Interviewer: The target is a MutT/NUDIX family mutator protein from Sporocytophaga: MFMKQKAKLLFFTCPEKDTPYALLGRRISKEGEEYWWIPGGGVEEGETLFQAAARELSEELIPTKQITDTISKYQELATNPPYIQYSTGSSDNYIFFIQIQHYSGILEDKIGIVDEFEELKWFDLNNIPPTMSREFIHLKDYLTKEKIEAFMQNFDYTRFL

The starting minibinder has 63 residues: MTRAEKEDLYADVRDRASEADQTGGGESYRDVLLALIARLRPVAGDDPRGQRLLRALERRAAQ

The two are predicted to dock like this:
Amino acid sequence: MFMKQKAKLLFFTCPEKDTPYALLGRRISKEGEEYWWIPGGGVEEGETLFQAAARELSEELIPTKQITDTISKYQELATNPPYIQYSTGSSDNYIFFIQIQHYSGILEDKIGIVDEFEELKWFDLNNIPPTMSREFIHLKDYLTKEKIEAFMQNFDYTRFL
Amino acid sequence: MTRAEKEDLYADVRDRASEADQTGGGESYRDVLLALIARLRPVAGDDPRGQRLLRALERRAAQ
């Protein structure tokens, strides 16, 4: 068996004056350590990467209407959000960047938990929790409004698998 | 019930739970959750995806 593929979703919203906020979930490792990360999981046989990410979302969370509608739009149009790719020692990883249009109350709207997470919260990307997943290093170039907007605008959709 | 019909039901249950979450807690909220549980339980059967959703709703209703 070759490298396992994992597909994950980084939901973000950009207030006019502030840095981006990202949706993070608190998890407990097998060793009992708390850490924060993003929804996602393994790609199953017969799925595209984005199909896997969307399926994992539905298995882990009960999203807001705005999140659900945004995911459905991509699925309907058969298009994918911009993404980054990186490898760990155990898997090839894909993080889809999904902008949720900012609205009053978005940071307080409840996101239900089905599995995998203890808590979901929106965090200012310049004030993230100290106990992030070690994979957070792969997001360090995308932590300001300017950088994330540049990435979203310049993404080369012909590279998408 | 077909897999597709189960998934449609699960999606509707998630949508209704999300709507209830946004209106806050209270007696109406718990009644909505209990109704969703009643709809979901017979369809979930031994389906792991349905059972995970069912347990999540049951946990909320118990709070």
């Amino acid at each position: 068996m070759f490298m396992k593929q994992k597909a994950k979703l980084l939901f973000f919203t950009c207030p006019e004056k502030d840095t981006p906020y990202a949706l993070l979930g608190r998890r407990i490792s097998k060793e009992g350590e708390e850490y924060w990360w993003i929804p996602g999981g393994g790609v199953e046989e017969g799925e595209t990467l984005f199909q896997a990410a969307a399926r994992e979302l539905s298995e882990e969370l009960i999203p807001t209407k705005q999140i659900t509608d945004t995911i459905s739009k991509y699925q309907e149009l058969a298009t994918n959000p911009p993404y980054i790719q990186y490898s760990t020692g155990s898997s090839d990883n894909y993080i889809f960047f999904i902008q949720i249009q900012h609205y009053s109350g978005i940071l307080e709207d409840k996101i239900g938990i089905v599995d995998e997470f203890e808590e979901l919260k929106w965090f200012d990307l310049n004030n993230i929790p100290p106990t992030m997943s070690r994979e957070f290093i792969h997001l360090k170039d995308y932590l300001t409004k300017e950088k994330i907007e540049a990435f979203m605008q310049n993404f080369d959709y012909t590279r998408f698998l | 019930m077909t897999r597709a019909e189960k998934e449609d039901l699960y999606a509707d249950v998630r949508d209704r739970a999300s709507e209830a979450d946004q209106t806050g807690g209270g007696e109406s909220y718990r009644d909505v959750l209990l109704a969703l549980i009643a709809r979901l339980r017979p369809v979930a059967g031994d389906d792991p995806r349905g059972q995970r959703l069912l347990r999540a709703l049951e946990r909320r209703a118990a709070q």

Where do they meet?

Designer: Binder helices 1 and 3 cover the target's loop residues Ile62 and Val114, while binder arginines pair with the target's Glu59 and Asp115. Every structure and outcome here is a computer prediction, with nothing measured.

Interviewer: Each variant builds on the incumbent, the best design so far. Does A17L/R49K disrupt association with the target?

Designer: Yes, predicted association is badly disrupted. Binder Ala17 rests against target Ile62, and binder Arg49 bonds to target Ser58 and Glu59. The variant has no reliable placement, so neither mutation can be singled out.

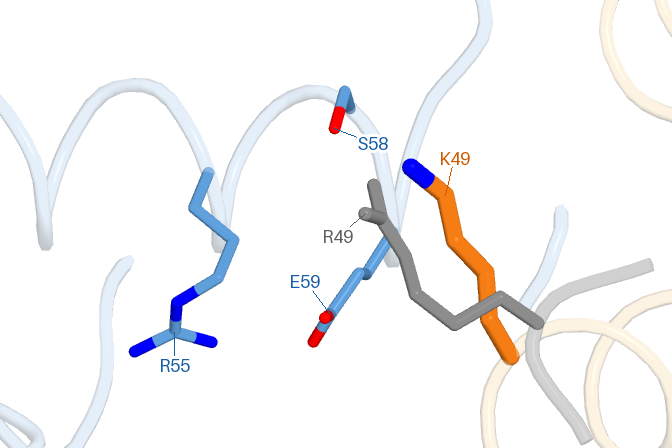
R49K, with the old side chain gray, the new one orange, and target Arg55, Ser58 and Glu59 blue. Each close-up shows one of several predicted models, with close polar atoms joined by dashes; a bond that most other predictions lack is treated as absent in the text.

Interviewer: Assess whether R14L/R59K damages binding.

Designer: It does; predicted binding suffers greatly. Binder Arg14 lies against target Ile62, and binder Arg59 hydrogen-bonds to the backbone of target Val114. Shorter replacements may miss these partners, though their placement is uncertain.

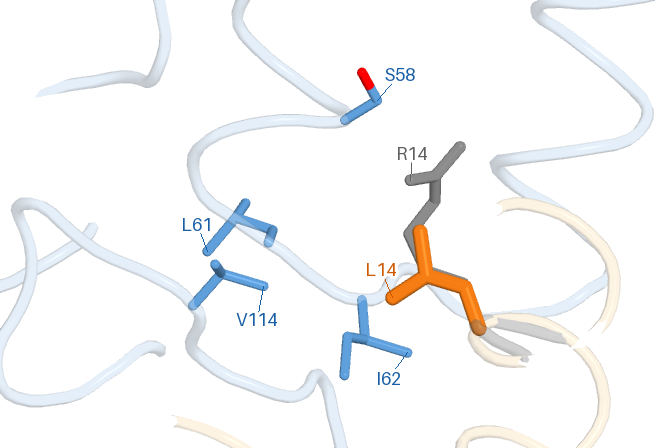
R14L, overlaid on the incumbent's pose, near target Ser58 and Ile62.

Interviewer: Give me a call on R14D/R49A: keep, cut, or indifferent?

Designer: Cut; modelled binding worsens sharply, with no dependable pose. Aspartate would bring a charge close to the target's hydrophobic Ile62, and alanine cannot form the salt bridge to target Glu59.

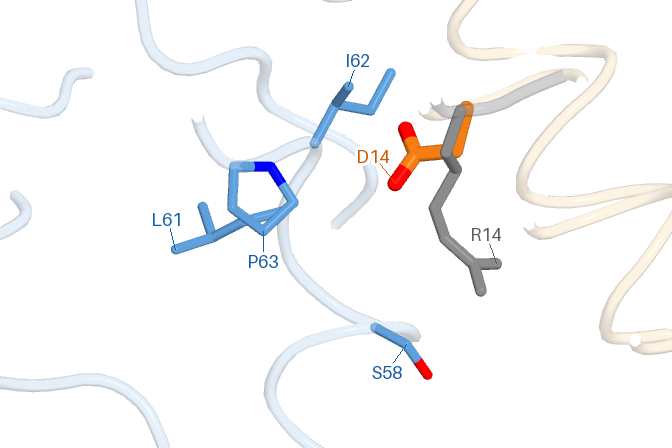
R14D, overlaid on the incumbent's pose, near target Ile62 and Pro63.

Interviewer: True or false: compared with the incumbent, Q22S/G45P changes binding very little.

Designer: False; predicted binding deteriorates severely, leaving the pose unsettled. Serine may fall short of target Asp109 and Lys110, which binder Gln22 reaches. Alternatively, proline may strain the binder loop at Gly45, which has no lasting target contact.

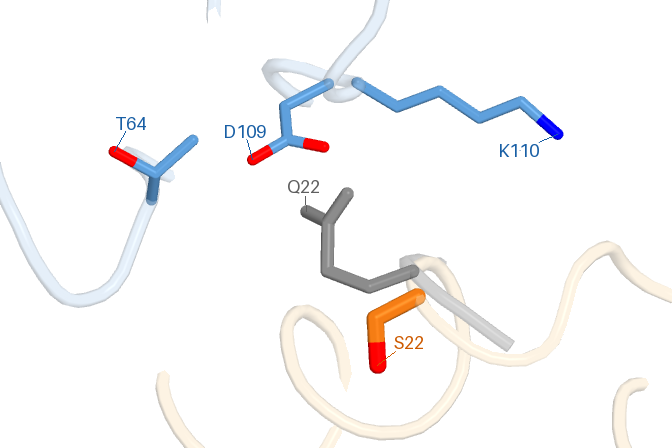
Q22S, overlaid on the incumbent's pose, near target Asp109 and Lys110.

Interviewer: Does R14V/D15M disrupt association?

Designer: No, predicted association is strongly promoted, and this becomes the incumbent. In binder helix 1, Val14 meets target Ser58 where arginine met Ile62, while Met15, like the aspartate, only grazes target Thr68. Binder Ser18 switches its hydrogen bond from target Pro63 to Thr68, and binder Glu19 pairs with target Lys65, although binder Ala17 and Gln22 lose packing. Together, the mutations may let the helix settle differently.

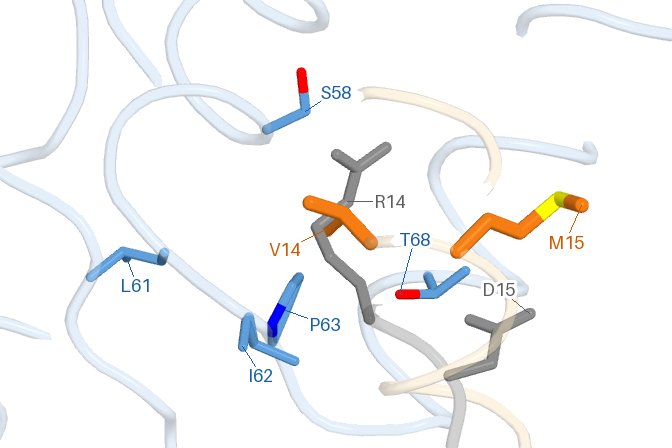
R14V/D15M near target Ser58, Ile62 and Thr68.

Interviewer: Assess whether A11V/M15A/R49G damages binding.

Designer: It does; computed binding suffers heavily, and no clear pose emerges. Binder Ala11 and Met15 only brush the target. Glycine removes binder Arg49's bridge to target Glu59 and may loosen helix 3, but its share is unknown.

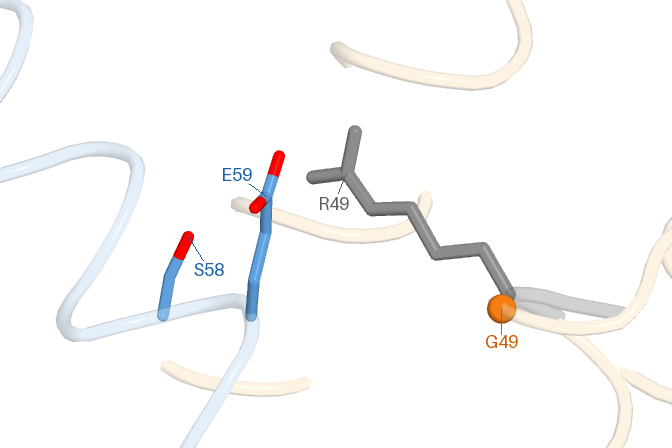
R49G, overlaid on the incumbent's pose, near target Ser58 and Glu59.

Interviewer: Keep, cut, or indifferent on E19N/D21Y/R52N?

Designer: Cut; predicted binding is far worse, with the placement unresolved. Binder Asp21 has no steady partner, but Glu19 and Arg52 pair with target Lys65 and Asp115. Neutral asparagines cannot preserve those salt bridges, a plausible cost.

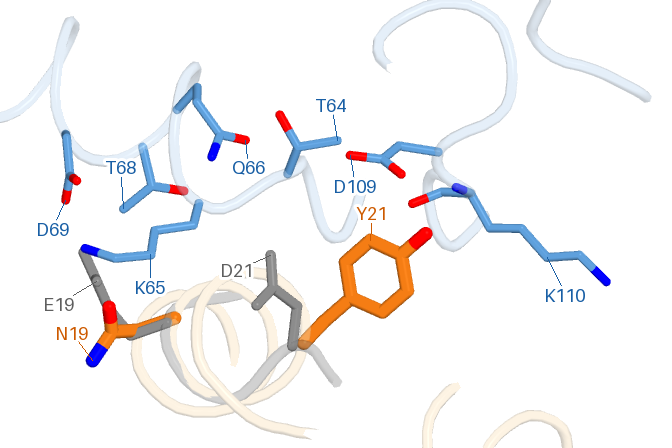
E19N/D21Y, overlaid on the incumbent's pose, near target Lys65, Asp69 and Lys110.

Interviewer: True or false: L53I/R60Y changes binding very little.

Designer: False; modelled binding deteriorates steeply, without a trustworthy pose. Binder Leu53 nestles against target Ile62 and Val114, while binder Arg60 skims the target's Lys110 loop. Isoleucine's branching near the backbone or tyrosine's ring may fit poorly.

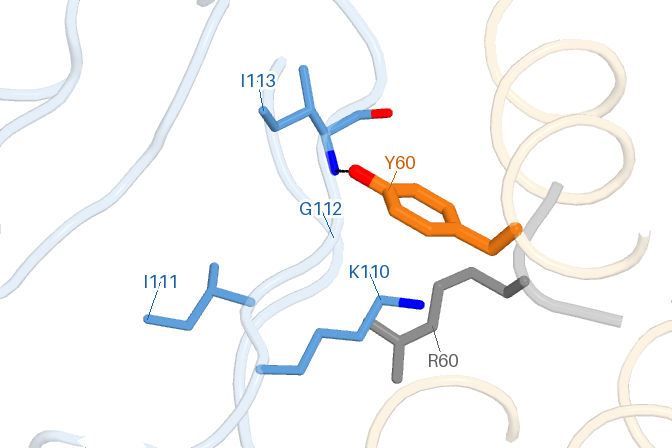
R60Y near target Lys110, Ile111 and Gly112.

Interviewer: Does E7R/D21S/Q22G disrupt association?

Designer: No, predicted association is promoted, and all three mutations carry forward. Along binder helix 1, previously unengaged positions find partners: Arg7 pairs with target Glu44, despite the target's Arg55 nearby, and Ser21 hydrogen-bonds to the backbone of target Lys65, which binder Gly22 grazes. Binder Ser18 adds bonds to the target backbone at Pro63 and Thr64. Smaller side chains may permit a closer approach.

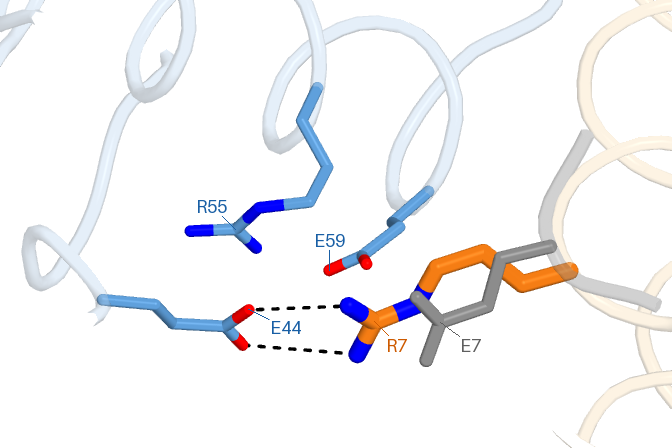
E7R near target Glu44, Arg55 and Glu59.

Interviewer: Assess whether A56N/R60A damages binding.

Designer: It does; expected binding suffers badly, and the pose is uncertain. Asparagine may be too large or polar where binder Ala56 meets target Val114. Trimming binder Arg60 probably sacrifices its packing against target Lys110 and Gly112.

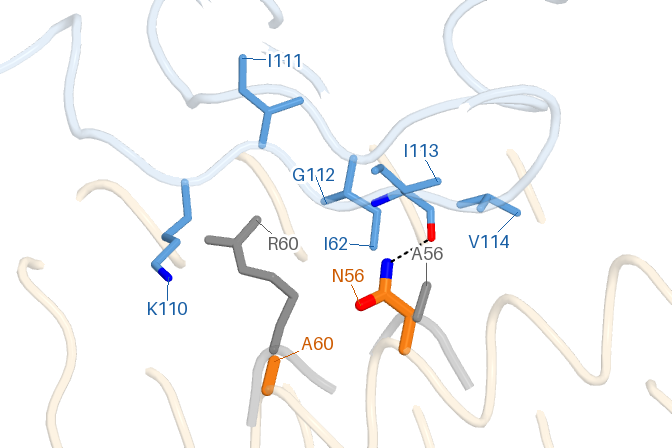
A56N/R60A near target Lys110, Gly112 and Val114.

Interviewer: What's your call on R7H/L57S?

Designer: Cut; predicted binding worsens greatly. Binder His7 loses the bridge to target Glu44, and binder Ser57 hardly reaches target Ile62, which leucine covered. Uncovering that hydrophobic side chain is a likely contributor.

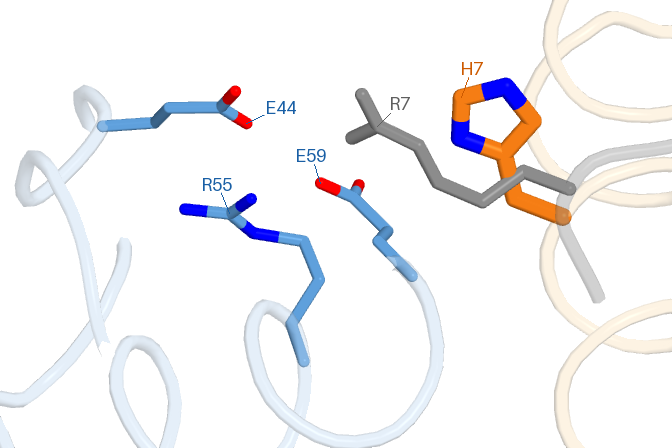
R7H near target Glu44 and Arg55.

Interviewer: True or false: R52F/L53W/R60Q changes binding very little.

Designer: False; computed binding deteriorates severely, with no credible placement. All three mutations sit in binder helix 3. Phenylalanine forfeits binder Arg52's bridge to target Asp115, tryptophan may crowd target Ile62 and Val114, and glutamine may lose the packing against target Lys110 and Gly112.

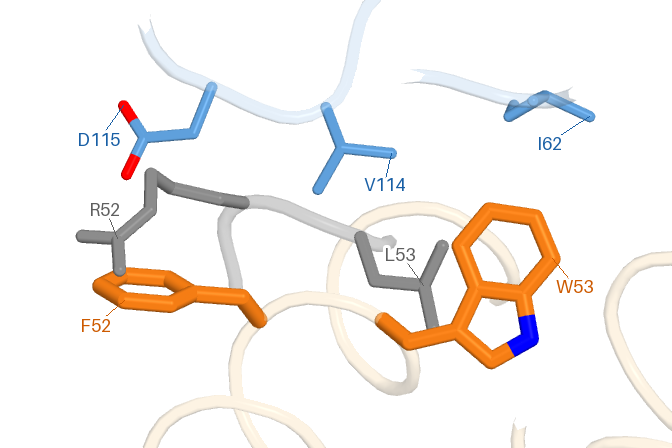
R52F/L53W near target Ile62, Val114 and Asp115.

Interviewer: Does V14M/E19R disrupt association?

Designer: Yes, predicted association is weaker, so the incumbent stays. Binder Met14 keeps valine's contacts with target Ser58 and Ile62 and adds Pro63. Binder Arg19 turns a like-charge encounter with target Asp69 into a salt bridge and hydrogen-bonds to target Ser72. These apparent gains don't explain the result.

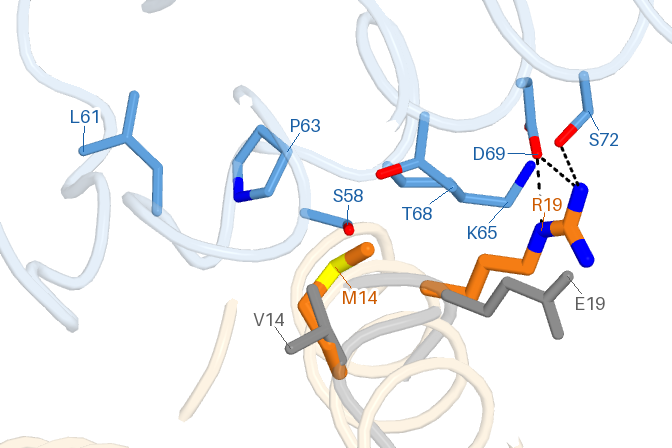
V14M/E19R near target Ser58, Pro63, Asp69 and Ser72.

Interviewer: Assess whether A11L/R60L damages binding.

Designer: It doesn't; predicted binding improves, giving a new incumbent. Binder Leu60 retains target Gly112 and trades Lys110 for Ile62, plausibly extending the hydrophobic patch. Binder Leu11, like alanine, only brushes target Ser58. Binder Met15, Glu19 and Gln63 gain packing while Arg7 loses its salt bridge. The two mutations come together, so neither can take the credit alone.

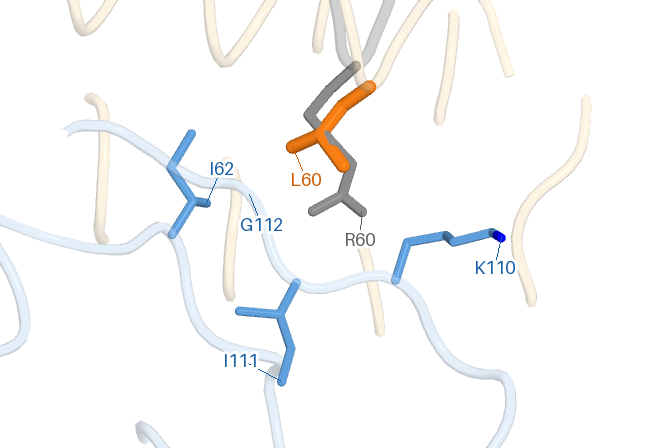
R60L near target Ile62, Lys110 and Gly112.

Interviewer: Keep, cut, or indifferent on T2S/R49H?

Designer: Indifferent; modelled binding is flat, and the incumbent stays. Binder position 2 remains unengaged. Binder His49 still touches target Glu59 without the salt bridge, and binder Arg59 loses its bond to target Ile113, suggesting both bonds are dispensable here.

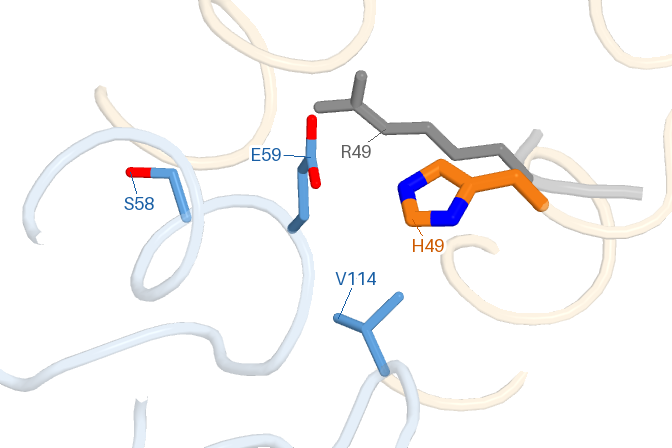
R49H near target Ser58 and Glu59.

Interviewer: True or false: T2S/S28A changes binding very little.

Designer: True, by prediction, so the incumbent stands. These binder positions, in a loop and helix 2, have no steady target contact before or after.

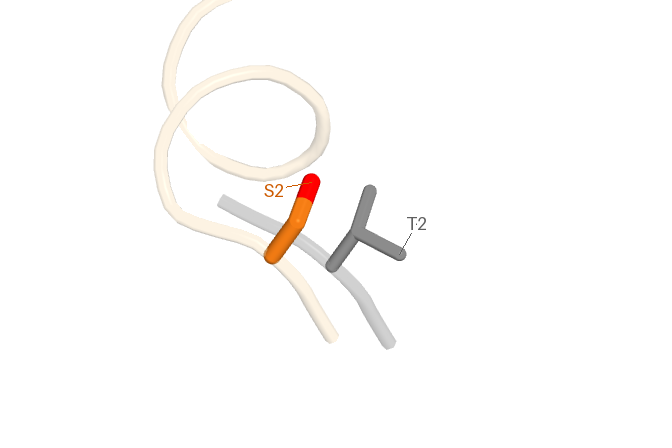
T2S, with no target residue close enough to draw.

Interviewer: Does A17L/L60I disrupt association?

Designer: Yes, predicted association weakens. Binder Leu17 presses on target Ile62, which alanine only grazed, but binder Leu53 and Leu57 lose their hold there, and Ile60 scarcely reaches it or target Gly112. Extra bulk or altered branching may displace helix 3.

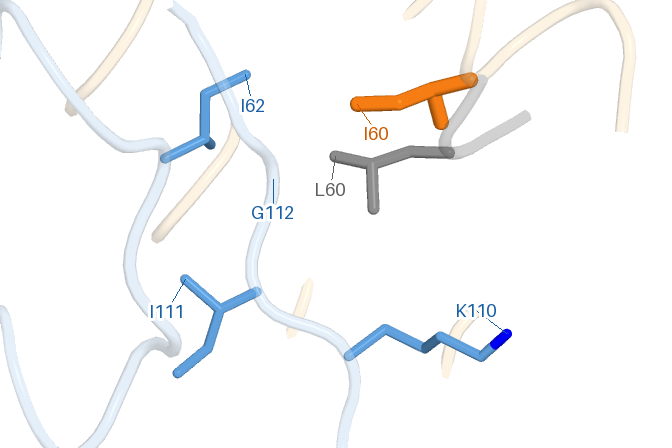
L60I near target Ile62 and Gly112.

Interviewer: Which design comes out best overall?

Designer: The one carrying E7R/A11L/R14V/D15M/D21S/Q22G/R60L, with a confidently modelled interface and far better predicted binding than the start: MTRAEKRDLYLDVVMRASEASGTGGGESYRDVLLALIARLRPVAGDDPRGQRLLRALERLAAQ

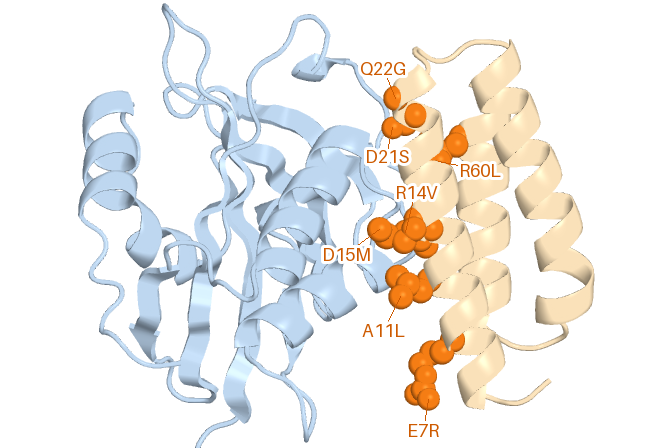
The final complex, with the target pale blue, the binder pale orange and the mutated side chains as orange spheres.

Interviewer: What does this target want from a binder?

Designer: The predictions favor aliphatic cover for target Ile62 and Val114, supplied by binder Val14, Leu53, Ala56, Leu57 and Leu60. They favor small polar side chains at binder Ser18 and Ser21, bonding to the target backbone from Pro63 to Lys65. At the rim, binder Arg52 and Glu19 pair with target Asp115 and Lys65, while binder position 49 accepts arginine or histidine.

Since mutations come in groups, the warnings are inferences: avoid aromatic or polar substitutions in the hydrophobic patch, isoleucine in place of its leucines, and extra bulk at binder position 17. Added contacts alone do not guarantee better predicted binding.